Sequence variants of a minibinder against Bacillus subtilis YjdG

The target was YjdG, an uncharacterized N-acetyltransferase from Bacillus subtilis.

Target sequence: MVLLETNRLRLQTIDIPLLDAASKQDHQAIKELGYETNGEWPNSDFFEAIPYFREILVKNNGTKGFDSWIIVKKDNYEIVGGTGFLGDPDENGMIEIGFATNKSHRRKGYCVEAAQKLINWALSRETVSRITARCEHDNLGSQKTLEKLGFILNHKSAEYKHWIYVTK

Starting binder sequence: MRELLREIRRAGDGIHDVKERAERRGSISDEDLEELRRYAELYRERMLEAKGADPPISVRIQLHQVLKSAKKVKEWVDEVEREFGVEDGVDLNF

Structure prediction before any mutation:
Amino acid sequence: MVLLETNRLRLQTIDIPLLDAASKQDHQAIKELGYETNGEWPNSDFFEAIPYFREILVKNNGTKGFDSWIIVKKDNYEIVGGTGFLGDPDENGMIEIGFATNKSHRRKGYCVEAAQKLINWALSRETVSRITARCEHDNLGSQKTLEKLGFILNHKSAEYKHWIYVTK
Amino acid sequence: MRELLREIRRAGDGIHDVKERAERRGSISDEDLEELRRYAELYRERMLEAKGADPPISVRIQLHQVLKSAKKVKEWVDEVEREFGVEDGVDLNF
Repeated sequence: MVLLETNRLRLQTIDIPLLDAASKQDHQAIKELGYETNGEWPNSDFFEAIPYFREILVKNNGTKGFDSWIIVKKDNYEIVGGTGFLGDPDENGMIEIGFATNKSHRRKGYCVEAAQKLINWALSRETVSRITARCEHDNLGSQKTLEKLGFILNHKSAEYKHWIYVTK
Repeated sequence: MRELLREIRRAGDGIHDVKERAERRGSISDEDLEELRRYAELYRERMLEAKGADPPISVRIQLHQVLKSAKKVKEWVDEVEREFGVEDGVDLNF
């Protein structure tokens, strides 16, 4: 397990028990694992990816941190969303970050706060040189979040705007 | 494998570019149709190669995303074929 903290949040890698609870949409099992949830997590994109994250954890016999992470409030362990990476860095040290805040937890700065901490963690790894992200062309919320984090638009493909993180 | 996934994405973008041009013009030229077929066949070949491979764990999520896009890419080809009455489309069911 890898754990990061901000002033208000804990970010932690998702283990197999929590992935299995999420894959069943078993909110009681999530609560028995020690989390508070209003049932908004997992979102549909993450739900579809759970089998692949599970396979990564099984084959790696654990996490390297380049997989799925949960975002919780420090004070009550309430799940406010998720973040993470779409696999290990490539041969050039490129890695892609994803994030989502639960609908009812938006507009509280959780996503920017969590993603900034995770970006800093990733850039401290020797295998990571650059961080990218993508968002759909009409996803203005994600675009604003990426801009606040310091990403610049790199290029557009048929489905996505593609962003690259500018290091200071 | 990462290069294979990049080729699939480029072919998909090529299909979309042809679709956008044909829709703007209200017609599809013989040259555009040939370009569409070339990109669609390349997309199919590279996608089958990716599905038939045992990809490294490091790219399994990226493969998932490419597979997820396949429905949309198929829809782009189907829309062009339907709208402009073209035949002999490439089979993009995976």

All structures and outcomes were computed rather than measured, with each mutation judged by its predicted interface.

Round 1 changed I to F at position 61, in the binder's third helix, where isoleucine lay against target Y52, F53 and L86. The variant ranked about level with the starting design, which remained the reference. Phenylalanine kept target Y52 and L86 and exchanged F53 for A49, suggesting that this hydrophobic patch could accept a ring without gaining from it.

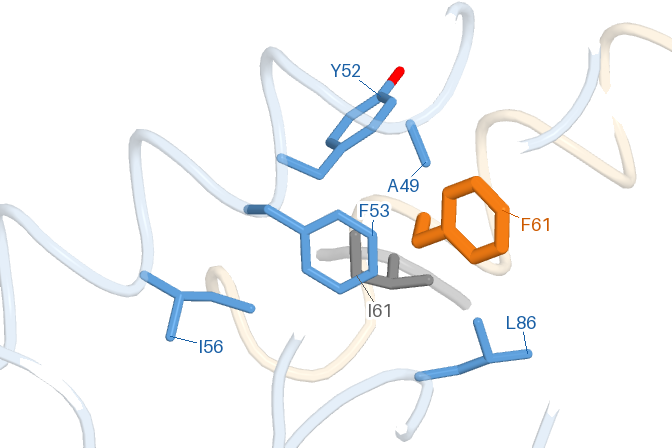
I to F at position 61, with the old side chain gray, the new one orange, and target A49, Y52, F53, I56 and L86 blue. Only one of the repeated predictions is pictured each time, with dashes for its possible hydrogen bonds; a bond that most other predictions lack is treated as absent in the text.

Round 2 combined R to N at position 60 with K to H at position 68. The arginine had formed a salt bridge with target E55, and the lysine with target D45 and E48. The pair was predicted to weaken binding greatly, and no reliable pose emerged. Lost charge pairing was a plausible cause, although neither mutation could be blamed individually.

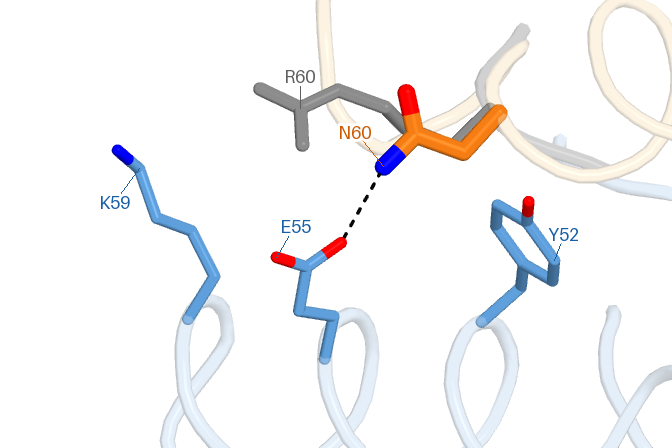
R to N at position 60, with target Y52, E55 and K59.

Round 3 changed I to Y at position 61, again replacing the side chain that met target Y52, F53 and L86. This was a slightly better predicted binder and became the reference. Tyrosine touched target A49, Y52 and L86, just as phenylalanine had, so the contacts did not explain its small advantage.

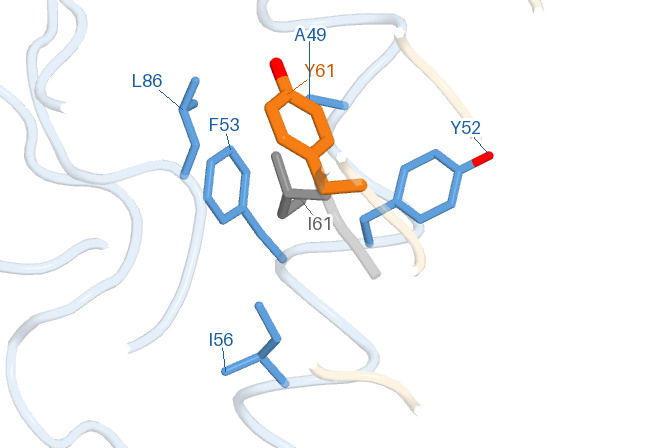
I to Y at position 61, with target A49, Y52, F53 and L86.

Round 4 changed S to G at position 27, in a loop, and D to E at position 32, in the second helix. Neither original residue had a consistent target contact. The variant ranked lower. The new residues also stayed off the interface, while binder R60 and Y61 lost contact with target Y52. Any effect was presumably indirect, perhaps through the added flexibility of glycine.

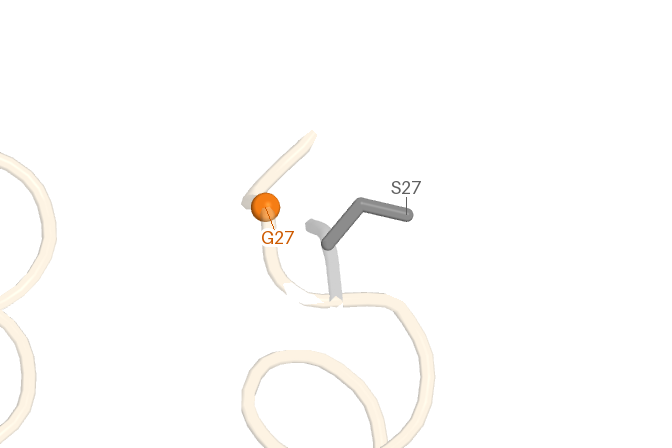
S to G at position 27, with no target residue near enough to draw.

Round 5 changed E to R at position 41, H to F at position 64 and D to V at position 88. Only the histidine had engaged the target, resting against Y52 and hydrogen bonding to it. Predicted binding was essentially unchanged, and the reference was kept. Phenylalanine lay against target E48 and A49 instead, possibly trading one interaction for another, though the accompanying mutations obscured its own effect.

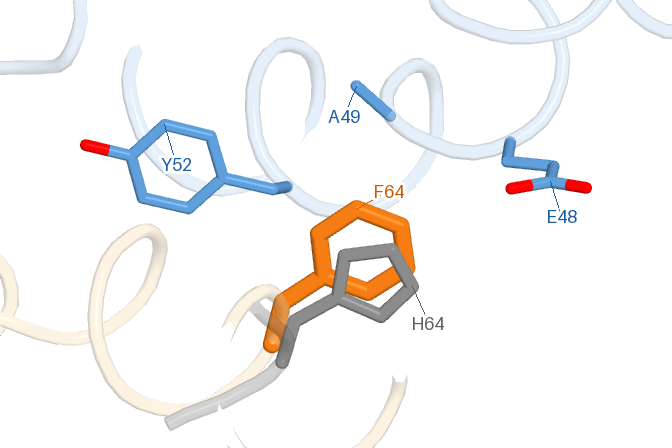
H to F at position 64, with target E48, A49 and Y52.

Round 6 replaced three residues that lacked regular target contacts: A to L at position 11, M to F at position 47 and N to D at position 93. Together they were predicted to impair binding. None gained a steady contact, but binder H64 lost its hold on target Y52, and binder Q65 its hydrogen bond to target R134. Bulkier side chains may have disturbed the packing of the binder's helices.

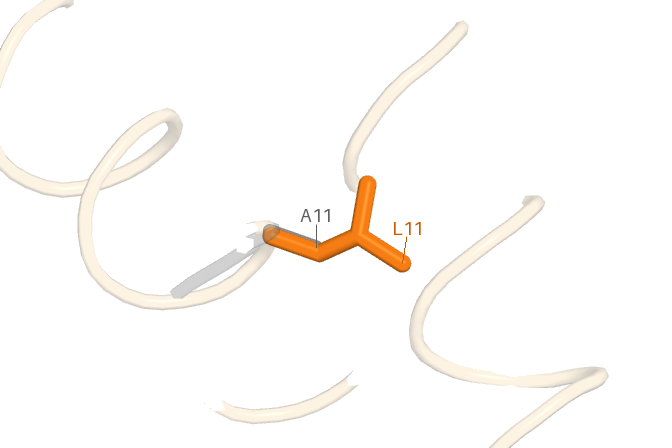
A to L at position 11, with no target residue close by.

Round 7 changed I to P at position 57, R to L at position 60 and Q to M at position 65. On the target, the isoleucine had touched E55, I56 and K59, the arginine had met Y52 and paired with E55, and the glutamine had hydrogen bonded to R134. The variant ranked higher and became the reference.

Proline now lay against target I56, K59 and N60, leucine against target E55 and I56, and methionine against target Y160. Target K59 also gained a salt bridge from binder D54 and a backbone hydrogen bond from binder P55, although D54 came near the like charge of target E55. A stiffer loop and nonpolar packing may have outweighed the lost polar bonds, but no single mutation could be credited.

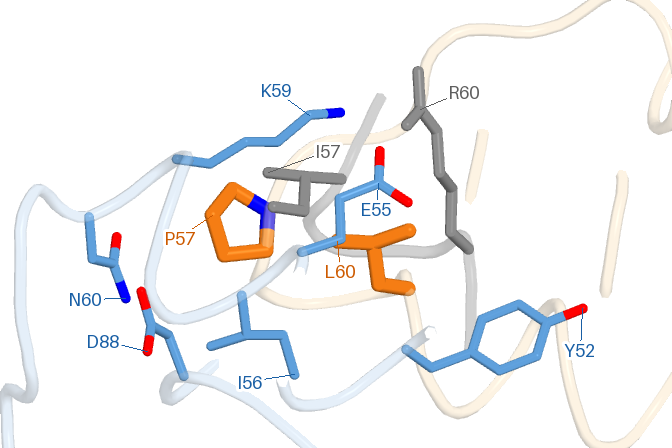
I to P at position 57 and R to L at position 60, with target Y52, E55, I56, K59 and N60.

Round 8 changed R to E at position 2, in the first helix, where arginine touched target D90 and formed a salt bridge with target E91. The ranking hardly moved, and arginine was retained. Glutamate only grazed D90. Tolerance of a charge reversal suggested that this salt bridge contributed little.

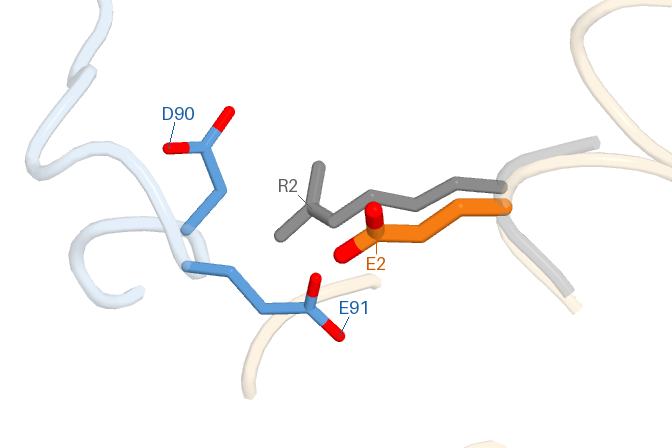
R to E at position 2, with target D90 and E91.

Round 9 changed P to A at position 55, a loop residue whose backbone hydrogen bonded to target K59. The result was a comparable predicted binder, so the reference stood. Alanine preserved the bond, probably because a main-chain interaction did not require the proline ring.

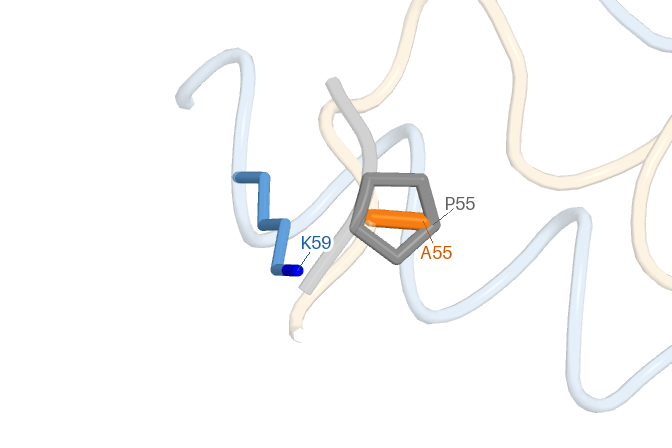
P to A at position 55, with target K59.

Round 10 changed P to Q at position 55 and L to K at position 60. The proline had supplied that backbone bond, and the leucine had rested on target E55 and I56. The variant ranked far lower. The binder shifted, glutamine made no lasting contact, and binder D54 lost its salt bridge to target K59. Lysine touched target Y52 and paired with E55, as arginine had in earlier references, so disruption of the loop seemed a likelier explanation than positive charge alone.

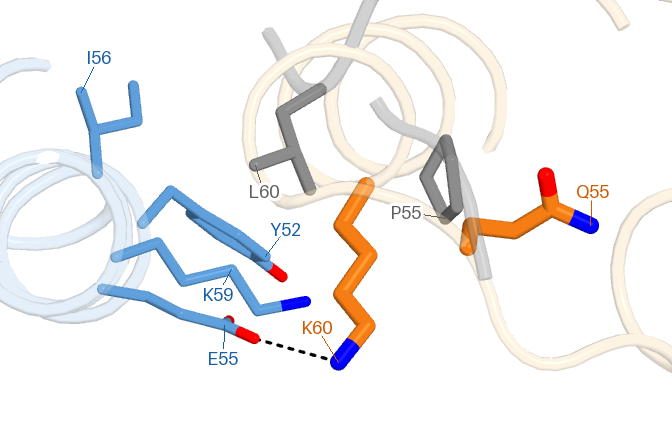
L to K at position 60 and P to Q at position 55, with target Y52, E55, I56 and K59.

Round 11 changed D to E at position 54 and P to T at position 57. The aspartate had paired with target K59 while lying near E55, and the proline had touched target I56, K59 and N60. This was a poorer predicted binder. Threonine kept the proline's partners and added a hydrogen bond to target N60, but glutamate made no stable contact, and the backbone bond from binder P55 disappeared. A looser grip on target K59 probably contributed.

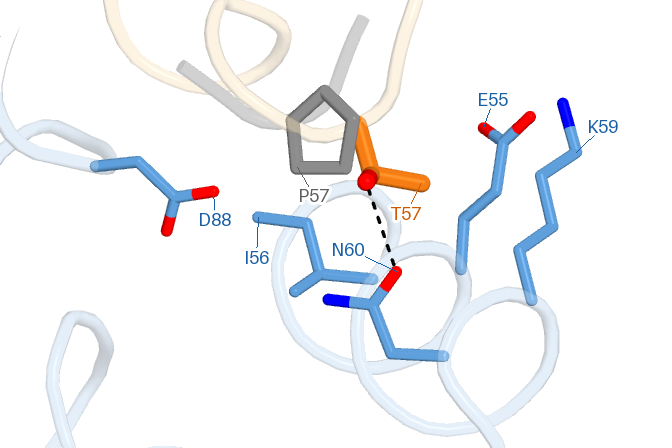
P to T at position 57, with target E55, I56, K59 and N60.

Round 12 changed H to F at position 64 alone. In the current reference, histidine lay against target E48, A49 and Y52. The mutation was predicted to weaken binding. Phenylalanine had the same neighbors, but binder Y61 lost target A49 and F53, suggesting that the larger ring displaced nearby packing. The neutral result in round 5 had involved a different reference and additional mutations, so the cost appeared to depend on context.

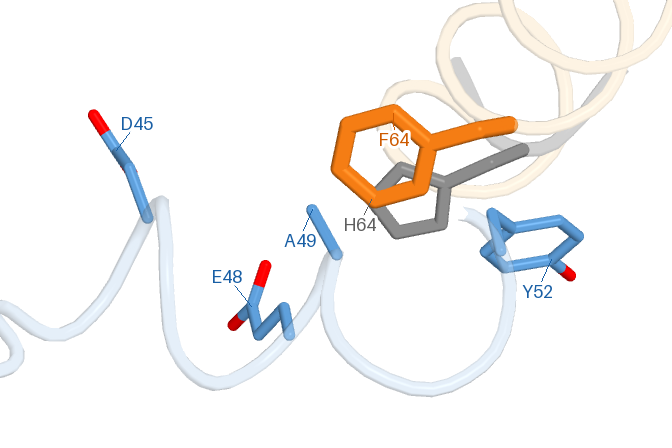
H to F at position 64, with target D45, E48, A49 and Y52.

Round 13 changed Y to I at position 61 and K to N at both positions 68 and 72. The tyrosine had touched target A49, F53 and L86, while binder K68 paired with target D45 and E48, and binder K72 with target E159. The outcome was a much poorer predicted binder that could not be placed with confidence. Since isoleucine had been tolerated in the starting design, removing positive charges opposite acidic residues was the likelier cause.

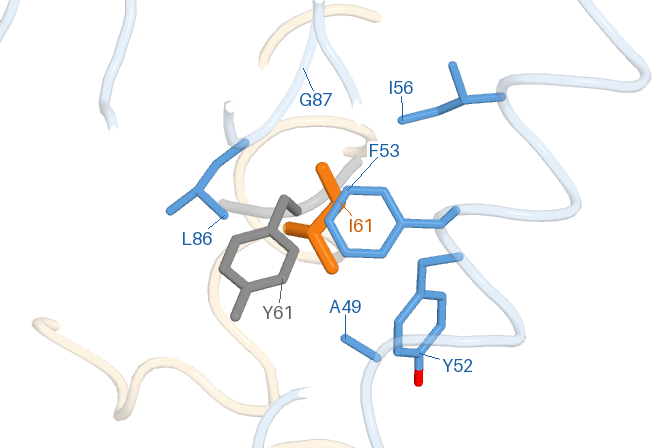
Y to I at position 61, with target A49, Y52, F53, L86 and G87.

Round 14 changed only P to T at position 57, where proline met target I56, K59 and N60. The variant ranked slightly lower. Threonine again retained these contacts and hydrogen bonded to target N60, which perhaps did not repay the loss of proline's rigidity. The larger decline in round 11 implied that lengthening binder D54 had carried a cost of its own.

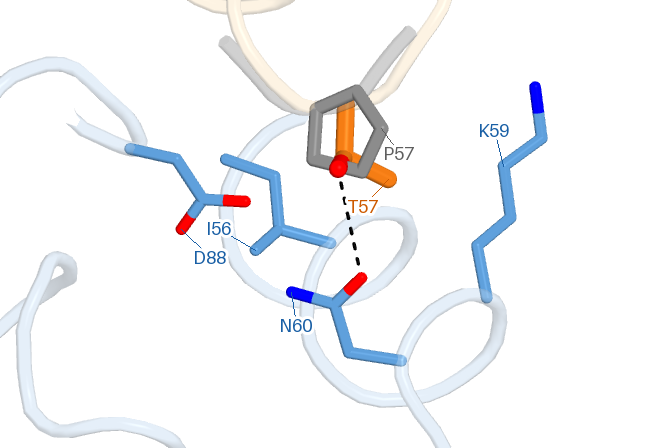
P to T at position 57, with target I56, K59, N60 and D88.

Round 15 changed S to P at position 58, where serine sat against target D88. This was predicted to impair binding severely, leaving no trustworthy pose from which to read contacts. Proline restricts the backbone and lacks an amide hydrogen, and either property could have kept this loop from fitting the target.

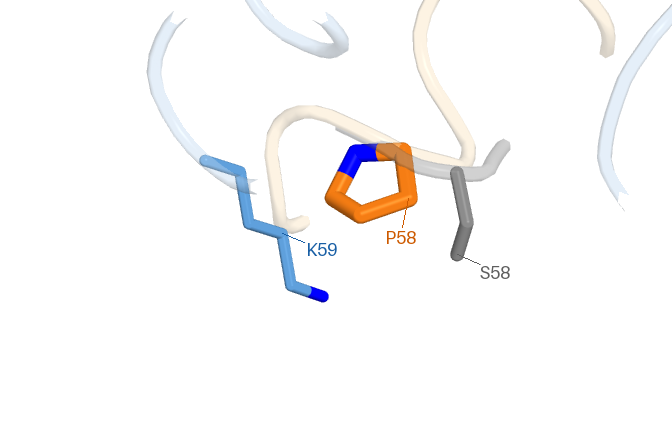
S to P at position 58, with the old binder laid onto the new pose and target K59 drawn.

Round 16 changed P to A at position 55 and Y to I at position 61. The proline's backbone had bonded to target K59, and the tyrosine had contacted target A49, F53 and L86. The pair was predicted to strengthen binding and was carried forward. Alanine kept the backbone bond, and isoleucine nestled among target Y52, F53, I56 and L86. Binder R2 and the backbone of binder S58 gained hydrogen bonds to the backbone of target D88, while binder R6 paired with target E91.

Because alanine alone had been neutral, the gain pointed to isoleucine, whose smaller side chain may have let the binder settle closer. Tyrosine had been slightly preferred in round 3, so the choice apparently depended on the surrounding residues.

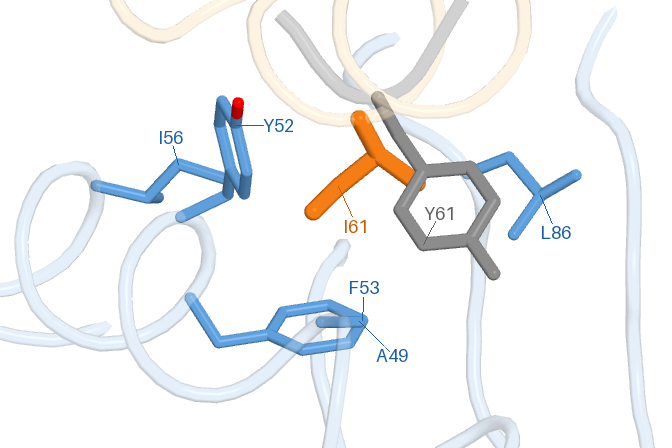
Y to I at position 61, with target Y52, F53, I56 and L86.

The round 16 design was the best overall and ranked far higher than the start, differing from it by A55, P57, L60 and M65.

Final binder sequence: MRELLREIRRAGDGIHDVKERAERRGSISDEDLEELRRYAELYRERMLEAKGADAPPSVLIQLHMVLKSAKKVKEWVDEVEREFGVEDGVDLNF

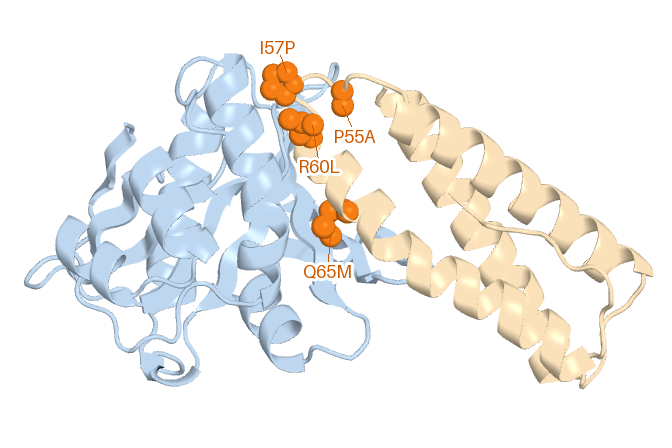
The final complex, with the target pale blue, the binder pale orange and side chains that differ from the start as orange spheres.

The predictions favored an interface carried by the binder's third helix and the loop before it. Aliphatic L60 and I61 together covered target Y52, F53, I56 and L86, with histidine preferred to phenylalanine at binder position 64. Binder M65 lay against target R134, although, like L60, it was never assessed alone. Positive charge appeared valuable at binder K68, opposite target D45 and E48, and possibly at binder K72, beside target E159.

In the binder's loop, the predictions favored a short acidic side chain at 54 and alanine or proline at 55 to hold target K59, proline at 57, and serine at 58 against target D88. They disfavored proline at 58, combinations that removed K68 or put asparagine or lysine at 60, and changes that loosened the loop's hold on target K59.